# Antibody variants against a bacterial DUF1540 domain-containing protein

Target sequence: MEMPVVNRCEATSCAYNRDGMCHATAITVGDASHAHCDTFFTASTRGGDQETVGRVGACKMSDCRHNVVLECQAPGIHIGYSQDEAECVTYAPA

Starting antibody Fv: VH: QVQLVQSGAEVKKPGASVKVSCKAFGYTFTKYDIHWVRQAPGQGLEWVGWIFPRLGDTNYAQKFQGRVTMTRDTSISTAYMELSRLRSDDTAVYYCARYDLETQAMDIWGQGTMVTVSS VL: DIQMTQSPSSVSASVGDRVTIACRASESVEKLLNWYQQRPGKAPQLLIYAASNLESGVPSRFSGSGSGTDFTLTINSLQPEDFATYYCQQAFGISSTFGGGTKLEIK

Folding the sequences together gives this model.
């Protein structure tokens, strides 16, 4: 079971974001009700490893059609950003 | 039903600008990227860039950086591509395509807009 | 930029033949590789996404395989409507690149 890449992240304020790409090793998507990037973190120092592309390590959005046993099976995901919230825009409730 | 309809052919002189429109029908315009792809006569496909209509953010191929501007008007479900400082090797058919964020692929294409740049 | 190299640039084949088209990336694109068909005078159409998934309405004689840098489109038992130009396209990250295309002609 392959972890999908975070193919684009619009949250440029995130410590792990460089040039629209996520450099966290893995992210978690979702909380009880919303498909946000649970790894989003604003900091003055950049985090992560710029030689890696972030992947989805777990997804709590069990109603998403790409979710299989709380793991994302999409080919890749996009993280959108508005109003200080980073969210998975690939999320597709069944 | 789901379709993209582009503006008509343009003939321009070198140094001018062109703005091509792409109107979406039959789907939620703000849910998908719009990509622009061009094809010079007898040549292959060349990616120009994308716009995400919900947020208006864009990304352009390095070759076009500084000459291309992509915009949209969500109230009429229309994307635009403007290419400035035209030269003869910009002569091509310009396609818009809907990009599905679930599949990471261009699943619906416009009919293409021929832009001819001649002195 | 990730460079995409298609081979062959053209191929002649007969109805009923099996044809294989290769696409090679200059660096890994994982499975984010798509295939498009373009008939003369028409816009491209999506055939395969994420290396091996058939787009809805695409005949089962089309198949794709590969990951990383090496990818293959296979057409089993060619039909008259399959004579077209085929393009691969990488969708890894925020930029994209097309291969140079493979023109499939009737022999």
């Amino acid at each position: 079971m392959e972890m999908p890449v975070v193919n684009r992240c619009e949250a440029t304020s995130c410590a792990y974001n460089r040039d629209g790409m996520c450099h966290a090793t893995a992210i978690t998507v979702g909380d009880a009700s919303h498909a946000h990037c649970d790894t989003f973190f604003t900091a003055s120092t950049r985090g992560g490893d710029q030689e890696t592309v972030g992947r989805v390590g777990a997804c709590k959005m069990s109603d998403c059609r790409h979710n299989v046993v709380l793991e994302c099976q999409a080919p890749g995901i996009h993280i959108g950003y508005s109003q200080d919230e980073a969210e998975c825009v690939t999320y597709a409730p069944a | 039903q789901v379709q993209l309809v582009q503006s008509g052919a343009e003939v321009k002189k070198p140094g001018a600008s062109v703005k091509v429109s792409c109107k979406a029908f039959g789907y939620t315009f703000t849910k998908y990227d719009i990509h622009w792809v061009r094809q010079a006569p007898g040549q292959g496909l060349e990616w120009v860039g994308w716009i995400f209509p919900r947020l208006g953010d864009t990304n352009y191929a390095q070759k076009f950086q500084g000459r291309v501007t992509m915009t949209r008007d969500t109230s009429i479900s229309t994307a635009y591509m403007e290419l400035s400082r035209l030269r003869s090797d910009d002569t091509a058919v310009y396609y818009c395509a809907r990009y599905d964020l679930e599949t990471q692929a261009m699943d619906i294409w416009g009919q293409g807009t021929m832009v001819t740049v001649s002195s | 930029d990730i460079q995409m190299t298609q081979s062959p640039s053209s191929v002649s084949a007969s109805v009923g033949d099996r044809v294989t088209i290769a696409c090679r990336a200059s660096e890994s694109v994982e499975k984010l590789l798509n295939w498009y068909q373009q008939r003369p005078g028409k816009a491209p159409q999506l055939l395969i996404y994420a290396a091996s998934n058939l787009e809805s309405g695409v005949p089962s004689r089309f198949s794709g395989s590969g990951s990383g840098t090496d990818f293959t489109l296979t057409i089993n038992s060619l039909q008259p409507e399959d004579f077209a130009t085929y393009y691969c396209q990488q969708a890894f990250g925020i930029s994209s690149t097309f291969g140079g295309g493979t023109k499939l002609e009737i022999k």

All structures and binding effects here are computed predictions, not measurements. Numbering is sequential along each chain, with H: marking the heavy chain, L: the light chain and no prefix the target.

## 1. Variant at H:54

Q: Where does H:arginine 54 to phenylalanine stand against the starting design in predicted binding?

A: About level. Arginine forms a salt bridge with Glu87, while phenylalanine only grazes Ser82. The contacts do not explain why losing the bridge costs so little. The start remains the parent, meaning the best design so far.

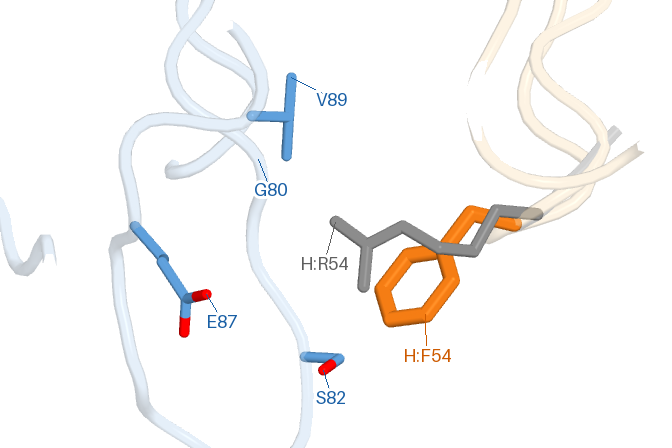
H:arginine 54 (gray) to phenylalanine (orange), with target residues including Ser82 and Glu87 (blue). Here and below, any dashes link polar atoms that lie close in one sampled model; the text counts only contacts that most of the models share.

## 2. Variant at H:104

Q: True or false: H:glutamine 104 to asparagine would favor binding.

A: True, as modeled, and this variant becomes the parent. Both amides hydrogen-bond to Asn7, His78 and the Gly76 backbone. H:Leu101 gains packing against Val89, while L:Phe92 loses Val5. The shorter side chain may let the loop settle more comfortably.

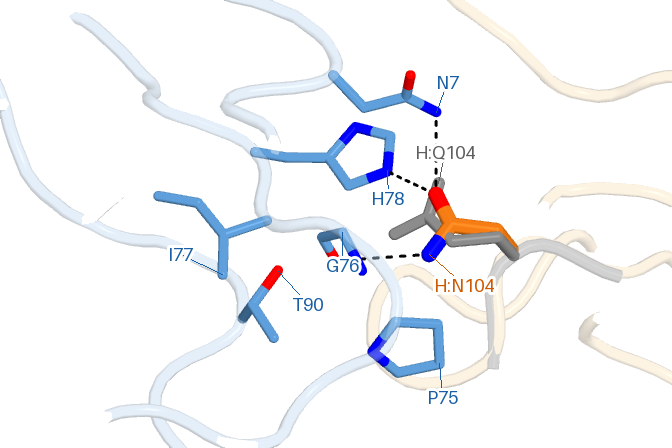
H:glutamine 104 to asparagine, with Asn7, Gly76 and His78.

## 3. Variant at L:94

Q: Would L:isoleucine 94 to serine compromise the antibody's hold?

A: Unlikely; the predicted hold stays about the same, and the parent is kept. Isoleucine rests against Arg8 and Gly20, whereas serine merely brushes that area. Isoleucine's packing therefore seems to contribute little.

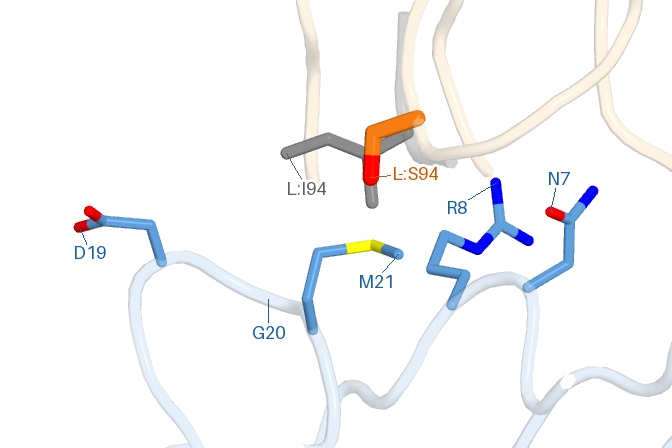
L:isoleucine 94 to serine, with Arg8, Gly20 and Met21.

## 4. Variant at H:99

Q: Does H:tyrosine 99 to histidine favor or disfavor binding?

A: It strongly disfavors predicted binding. Tyrosine packs against His78, and the histidine variant cannot be placed reliably on the target, leaving the cause unclear.

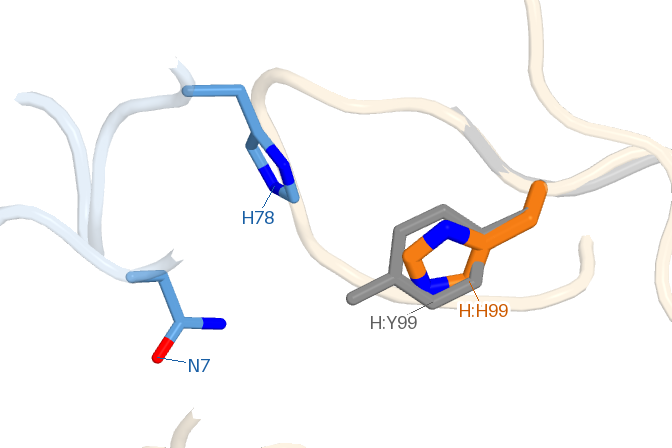
H:tyrosine 99 to histidine, overlaid on the parent's pose, with Asn7 and His78.

## 5. Variant at H:54 and H:104

Q: Where does H:arginine 54 to lysine plus H:asparagine 104 to tyrosine stand against the parent?

A: Far behind in predicted binding. The original residues bridge to Glu87 and hydrogen-bond to Asn7, Gly76 and His78; the variant has no dependable binding geometry. Lysine keeps the charge, and tyrosine may be too bulky, but neither mutation is tested alone.

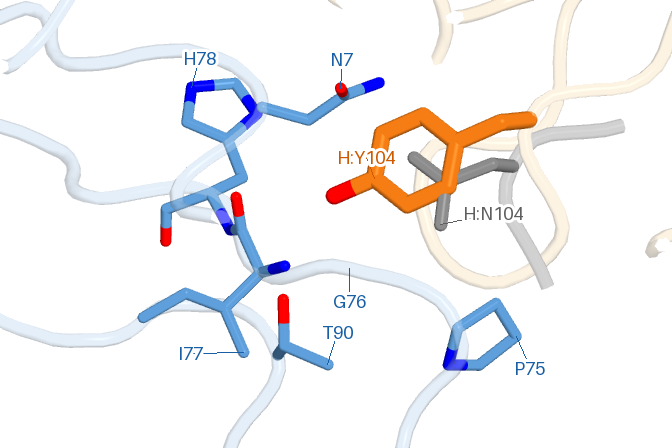
H:asparagine 104 to tyrosine, with Asn7, Gly76 and His78.

## 6. Variant at L:32

Q: True or false: L:leucine 32 to tyrosine would favor binding.

A: False; it is predicted to weaken binding greatly. Leucine lies against Pro75, and no convincing complex emerges with tyrosine. The larger ring may not fit there.

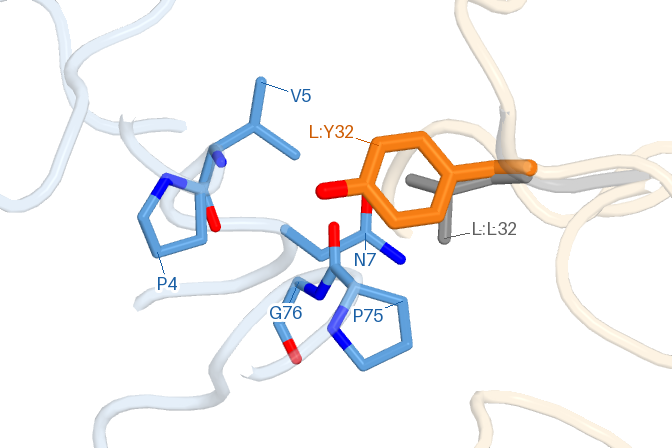
L:leucine 32 to tyrosine, overlaid on the parent's pose, with Pro75 and Gly76.

## 7. Variant at L:92

Q: Would L:phenylalanine 92 to isoleucine compromise the hold?

A: Yes, the modeled hold weakens. Phenylalanine packs against Val53, while isoleucine only skims Asn7. Although L:Glu30 gains contact with Val5, the ring's longer hydrophobic reach appears more useful.

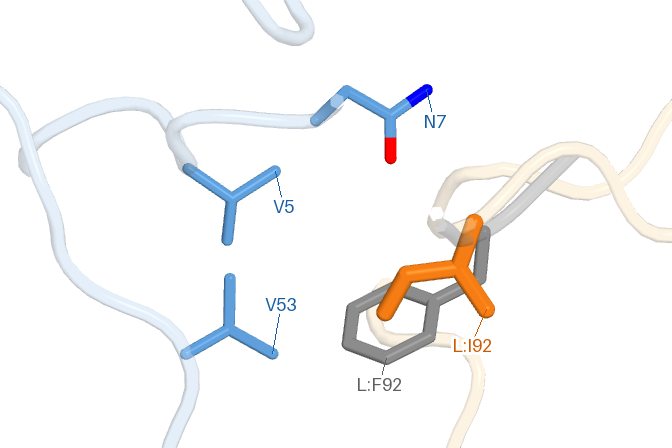
L:phenylalanine 92 to isoleucine, with Val5, Asn7 and Val53.

## 8. Variant at H:102

Q: Does H:glutamate 102 to glutamine help or hinder binding?

A: It severely hinders computed binding. Glutamate makes a salt bridge with Arg65, hydrogen-bonds to His66 and packs against His66 and Thr90. Glutamine retains only the Thr90 contact. Their shapes are similar, so the negative charge probably makes the difference.

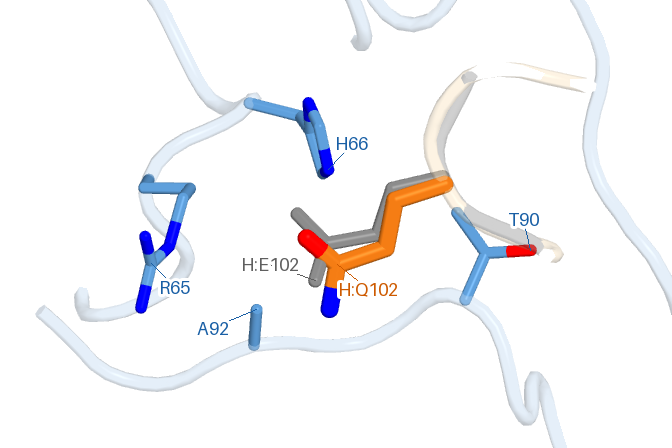
H:glutamate 102 to glutamine, with Arg65, His66 and Thr90.

## 9. Variant at L:94

Q: Where does L:isoleucine 94 to arginine stand against the parent?

A: Far ahead in predicted binding, making it the new parent. Arginine keeps the packing against Arg8 and Gly20, adds Met21 and forms a salt bridge with Glu10. L:Phe92 also regains Val5. A long stem with a positive tip seems to supply both packing and charge pairing.

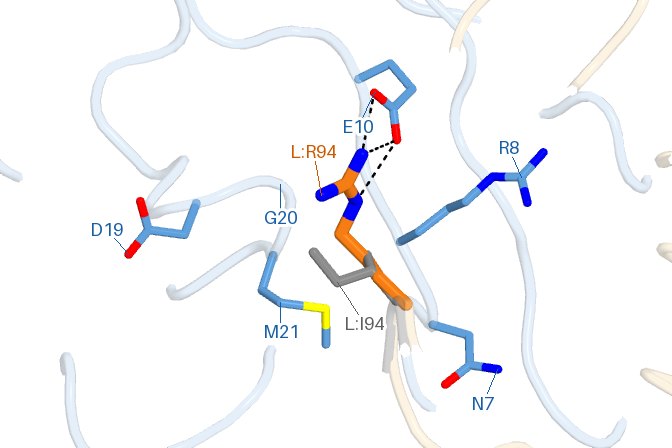
L:isoleucine 94 to arginine, with Arg8, Glu10, Gly20 and Met21.

## 10. Variant at L:94

Q: True or false: L:arginine 94 to phenylalanine would favor binding.

A: False; expected binding falls sharply. The ring still meets Arg8 and Gly20 but loses Met21 and the Glu10 bridge, and L:Phe92 loses Val5. Bulk alone apparently cannot replace a flexible, charged side chain.

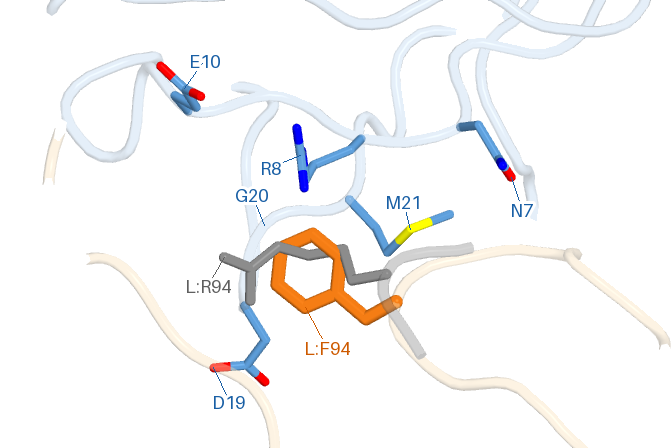
L:arginine 94 to phenylalanine, with Arg8, Glu10 and Met21.

## 11. Variant at L:93

Q: Would L:glycine 93 to isoleucine compromise the hold?

A: Yes, severely, in the prediction. Glycine's backbone hydrogen bond to Asn7 gives way to packing against Asn7, Met21 and Val53. L:Arg94 gains a backbone bond to Asn7 but loses Met21. Despite the added contacts, a branched residue may strain this loop.

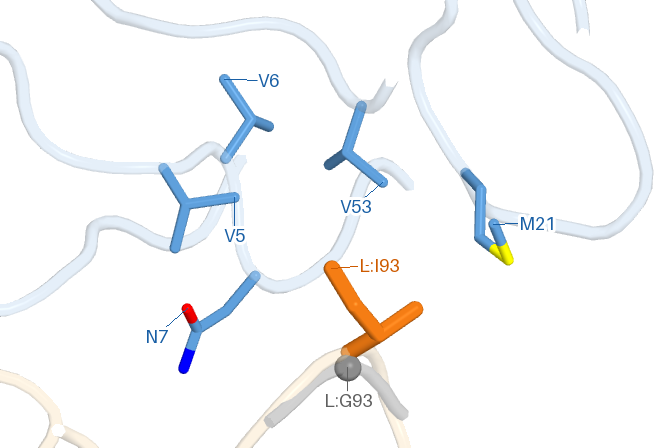
L:glycine 93 to isoleucine, with Asn7, Met21 and Val53.

## 12. Variant at H:33 and H:102

Q: Does H:aspartate 33 to tryptophan plus H:glutamate 102 to tryptophan favor or disfavor binding?

A: The pair heavily disfavors modeled binding. The acids bridge to Arg8 and Arg65, respectively, and the variant finds no reliable placement. Lost charge or added bulk at either site could be responsible.

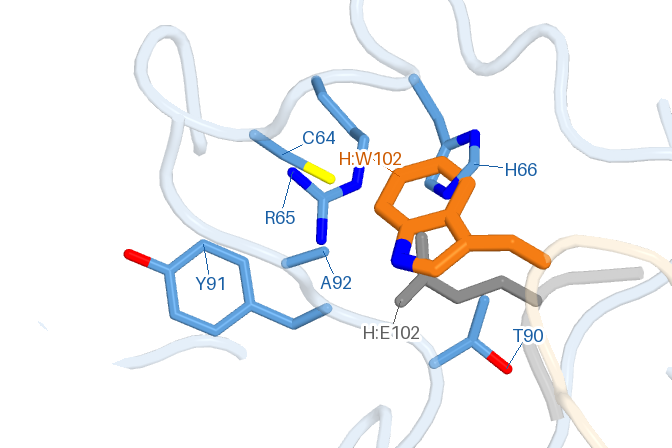
H:glutamate 102 to tryptophan, overlaid on the parent's pose, with Arg65 and His66.

## 13. Variant at H:54

Q: Where does H:arginine 54 to phenylalanine stand against the current parent?

A: Behind in predicted binding. The Glu87 bridge is traded for packing against Ser82. H:Phe52 loses Val89, H:Leu55 shifts from Gly80 to Glu10, and L:Arg94 sits near the similarly charged Arg8. This mutation is neutral in variant 1, so its cost seems to depend on the surrounding sequence.

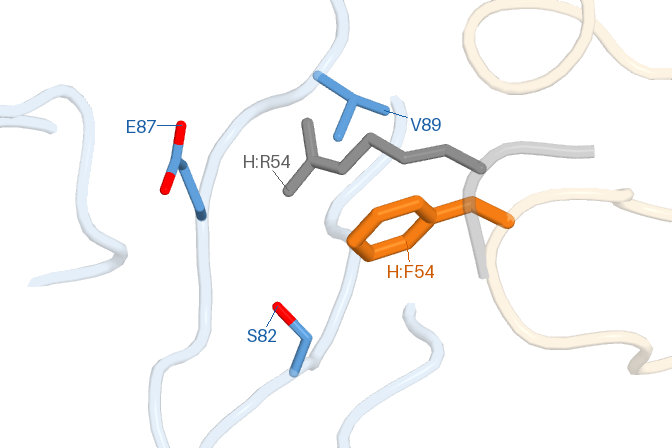
H:arginine 54 to phenylalanine, with Ser82, Glu87 and Val89.

## 14. Variant at H:102

Q: True or false: H:glutamate 102 to leucine would favor binding.

A: False; computed binding weakens. Leucine packs against His66, Ala74 and Thr90 but loses the Arg65 bridge and His66 hydrogen bond. That packing may explain why it costs less than glutamine, though the parents differ.

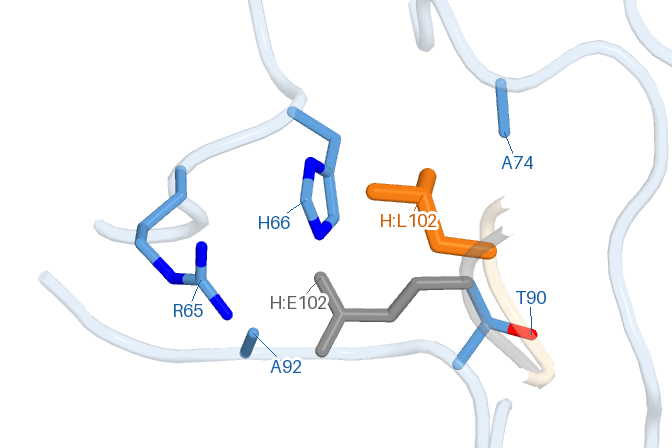
H:glutamate 102 to leucine, with Arg65, His66 and Ala74.

## 15. Variant at L:94

Q: Would L:arginine 94 to leucine loosen the hold?

A: Yes, a looser hold is expected. Leucine preserves the packing against Arg8, Gly20 and Met21 but cannot bridge to Glu10, suggesting that the charge itself contributes.

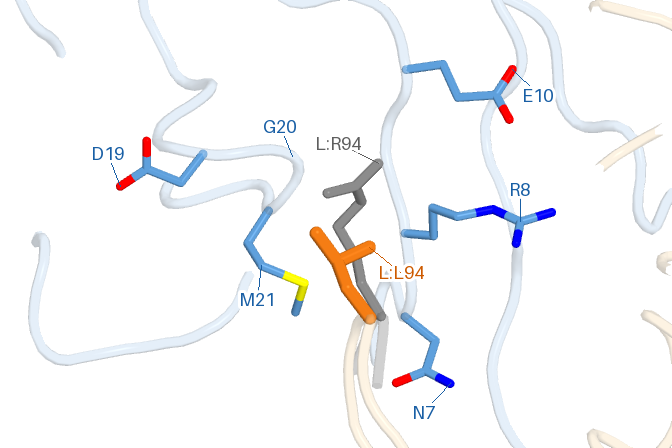
L:arginine 94 to leucine, with Arg8, Glu10, Gly20 and Met21.

## 16. Variant at H:33

Q: Does H:aspartate 33 to threonine favor or disfavor binding?

A: It strongly disfavors predicted binding. Aspartate forms a salt bridge with Arg8, while neutral threonine makes no lasting target contact. This charge pair looks like an anchor.

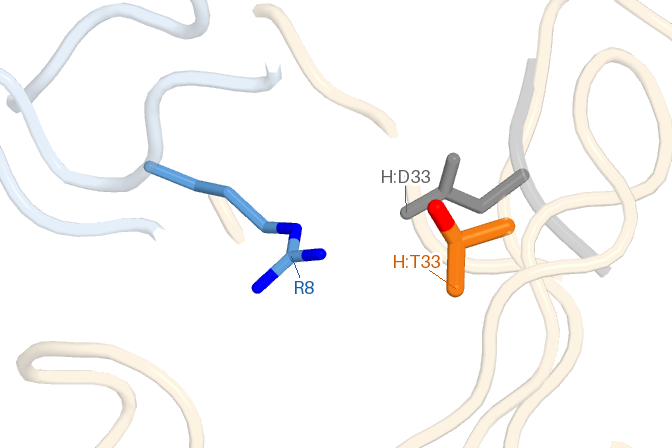
H:aspartate 33 to threonine, with Arg8.

## 17. Variant at H:104 and L:94

Q: Where does H:asparagine 104 to leucine plus L:arginine 94 to lysine stand against the parent?

A: Far behind in modeled binding. Leucine touches Asn7 and Gly76 without asparagine's hydrogen bonds. Lysine keeps Met21 but leaves Arg8, Glu10 and Gly20 to bond with the Asp19 backbone. H:Tyr99 also loses His78, and H:Leu101 loses its backbone bond to Thr90. The two mutations' effects cannot be separated.

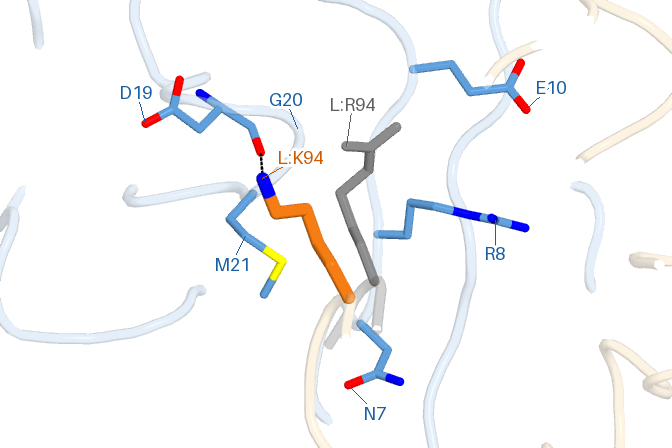
L:arginine 94 to lysine, with Glu10, Asp19 and Met21.

## 18. Variant at H:57 and H:99

Q: True or false: H:aspartate 57 to serine plus H:tyrosine 99 to glycine would favor binding.

A: True, by prediction, and both are kept. Serine replaces a negative charge beside Glu10 with a hydrogen bond, plausibly relieving repulsion. Glycine gives up tyrosine's His78 packing and has no stable target contact.

Elsewhere, H:Leu101 gains Thr90 packing, and H:Glu102 gains Ala74 and a backbone bond to Gly76. H:Asn104 loses its bonds to Asn7 and Gly76, and L:Leu32 loses Pro75. Neither mutation can be credited alone.

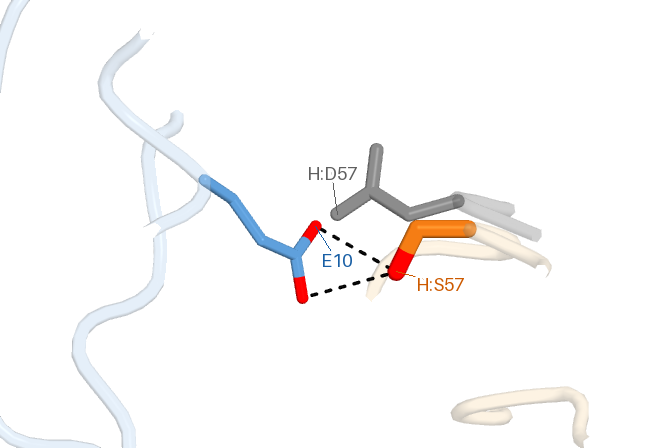
H:aspartate 57 to serine, with Glu10.

## What the predictions favor

The best design is variant 18, far ahead of the start in predicted binding and with a confidently modeled interface. It carries H:Ser57, H:Gly99, H:Asn104 and L:Arg94.

Final sequence: VH: QVQLVQSGAEVKKPGASVKVSCKAFGYTFTKYDIHWVRQAPGQGLEWVGWIFPRLGSTNYAQKFQGRVTMTRDTSISTAYMELSRLRSDDTAVYYCARGDLETNAMDIWGQGTMVTVSS VL: DIQMTQSPSSVSASVGDRVTIACRASESVEKLLNWYQQRPGKAPQLLIYAASNLESGVPSRFSGSGSGTDFTLTINSLQPEDFATYYCQQAFGRSSTFGGGTKLEIK

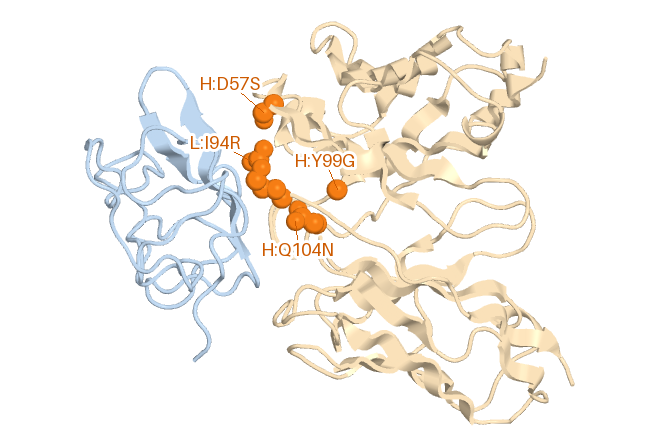
The final complex, with the target pale blue, the antibody pale orange and the mutated side chains as orange spheres.

The predictions favor complementary charges: acids at H:33 and H:102 for Arg8 and Arg65 and, less consistently, arginine at H:54 for Glu87. Arginine is also the best residue tried at L:94, although in the final complex it keeps only its Gly20 packing, so the Glu10 bridge may not be its whole contribution.

They also favor a short amide at H:104 facing His78, leucine at H:101 against His78, Val89 and Thr90, phenylalanine at L:92 against Val53, and glycine at L:93 beside Asn7. A neutral hydrogen-bonding serine at H:57 is supported only together with glycine at H:99.

The changes to avoid are neutralizing H:Asp33 or H:Glu102, putting an uncharged residue at L:94, adding bulk at L:32 or L:93, and placing histidine at H:99. Extra hydrophobic packing is not predicted to make up for a lost anchoring salt bridge.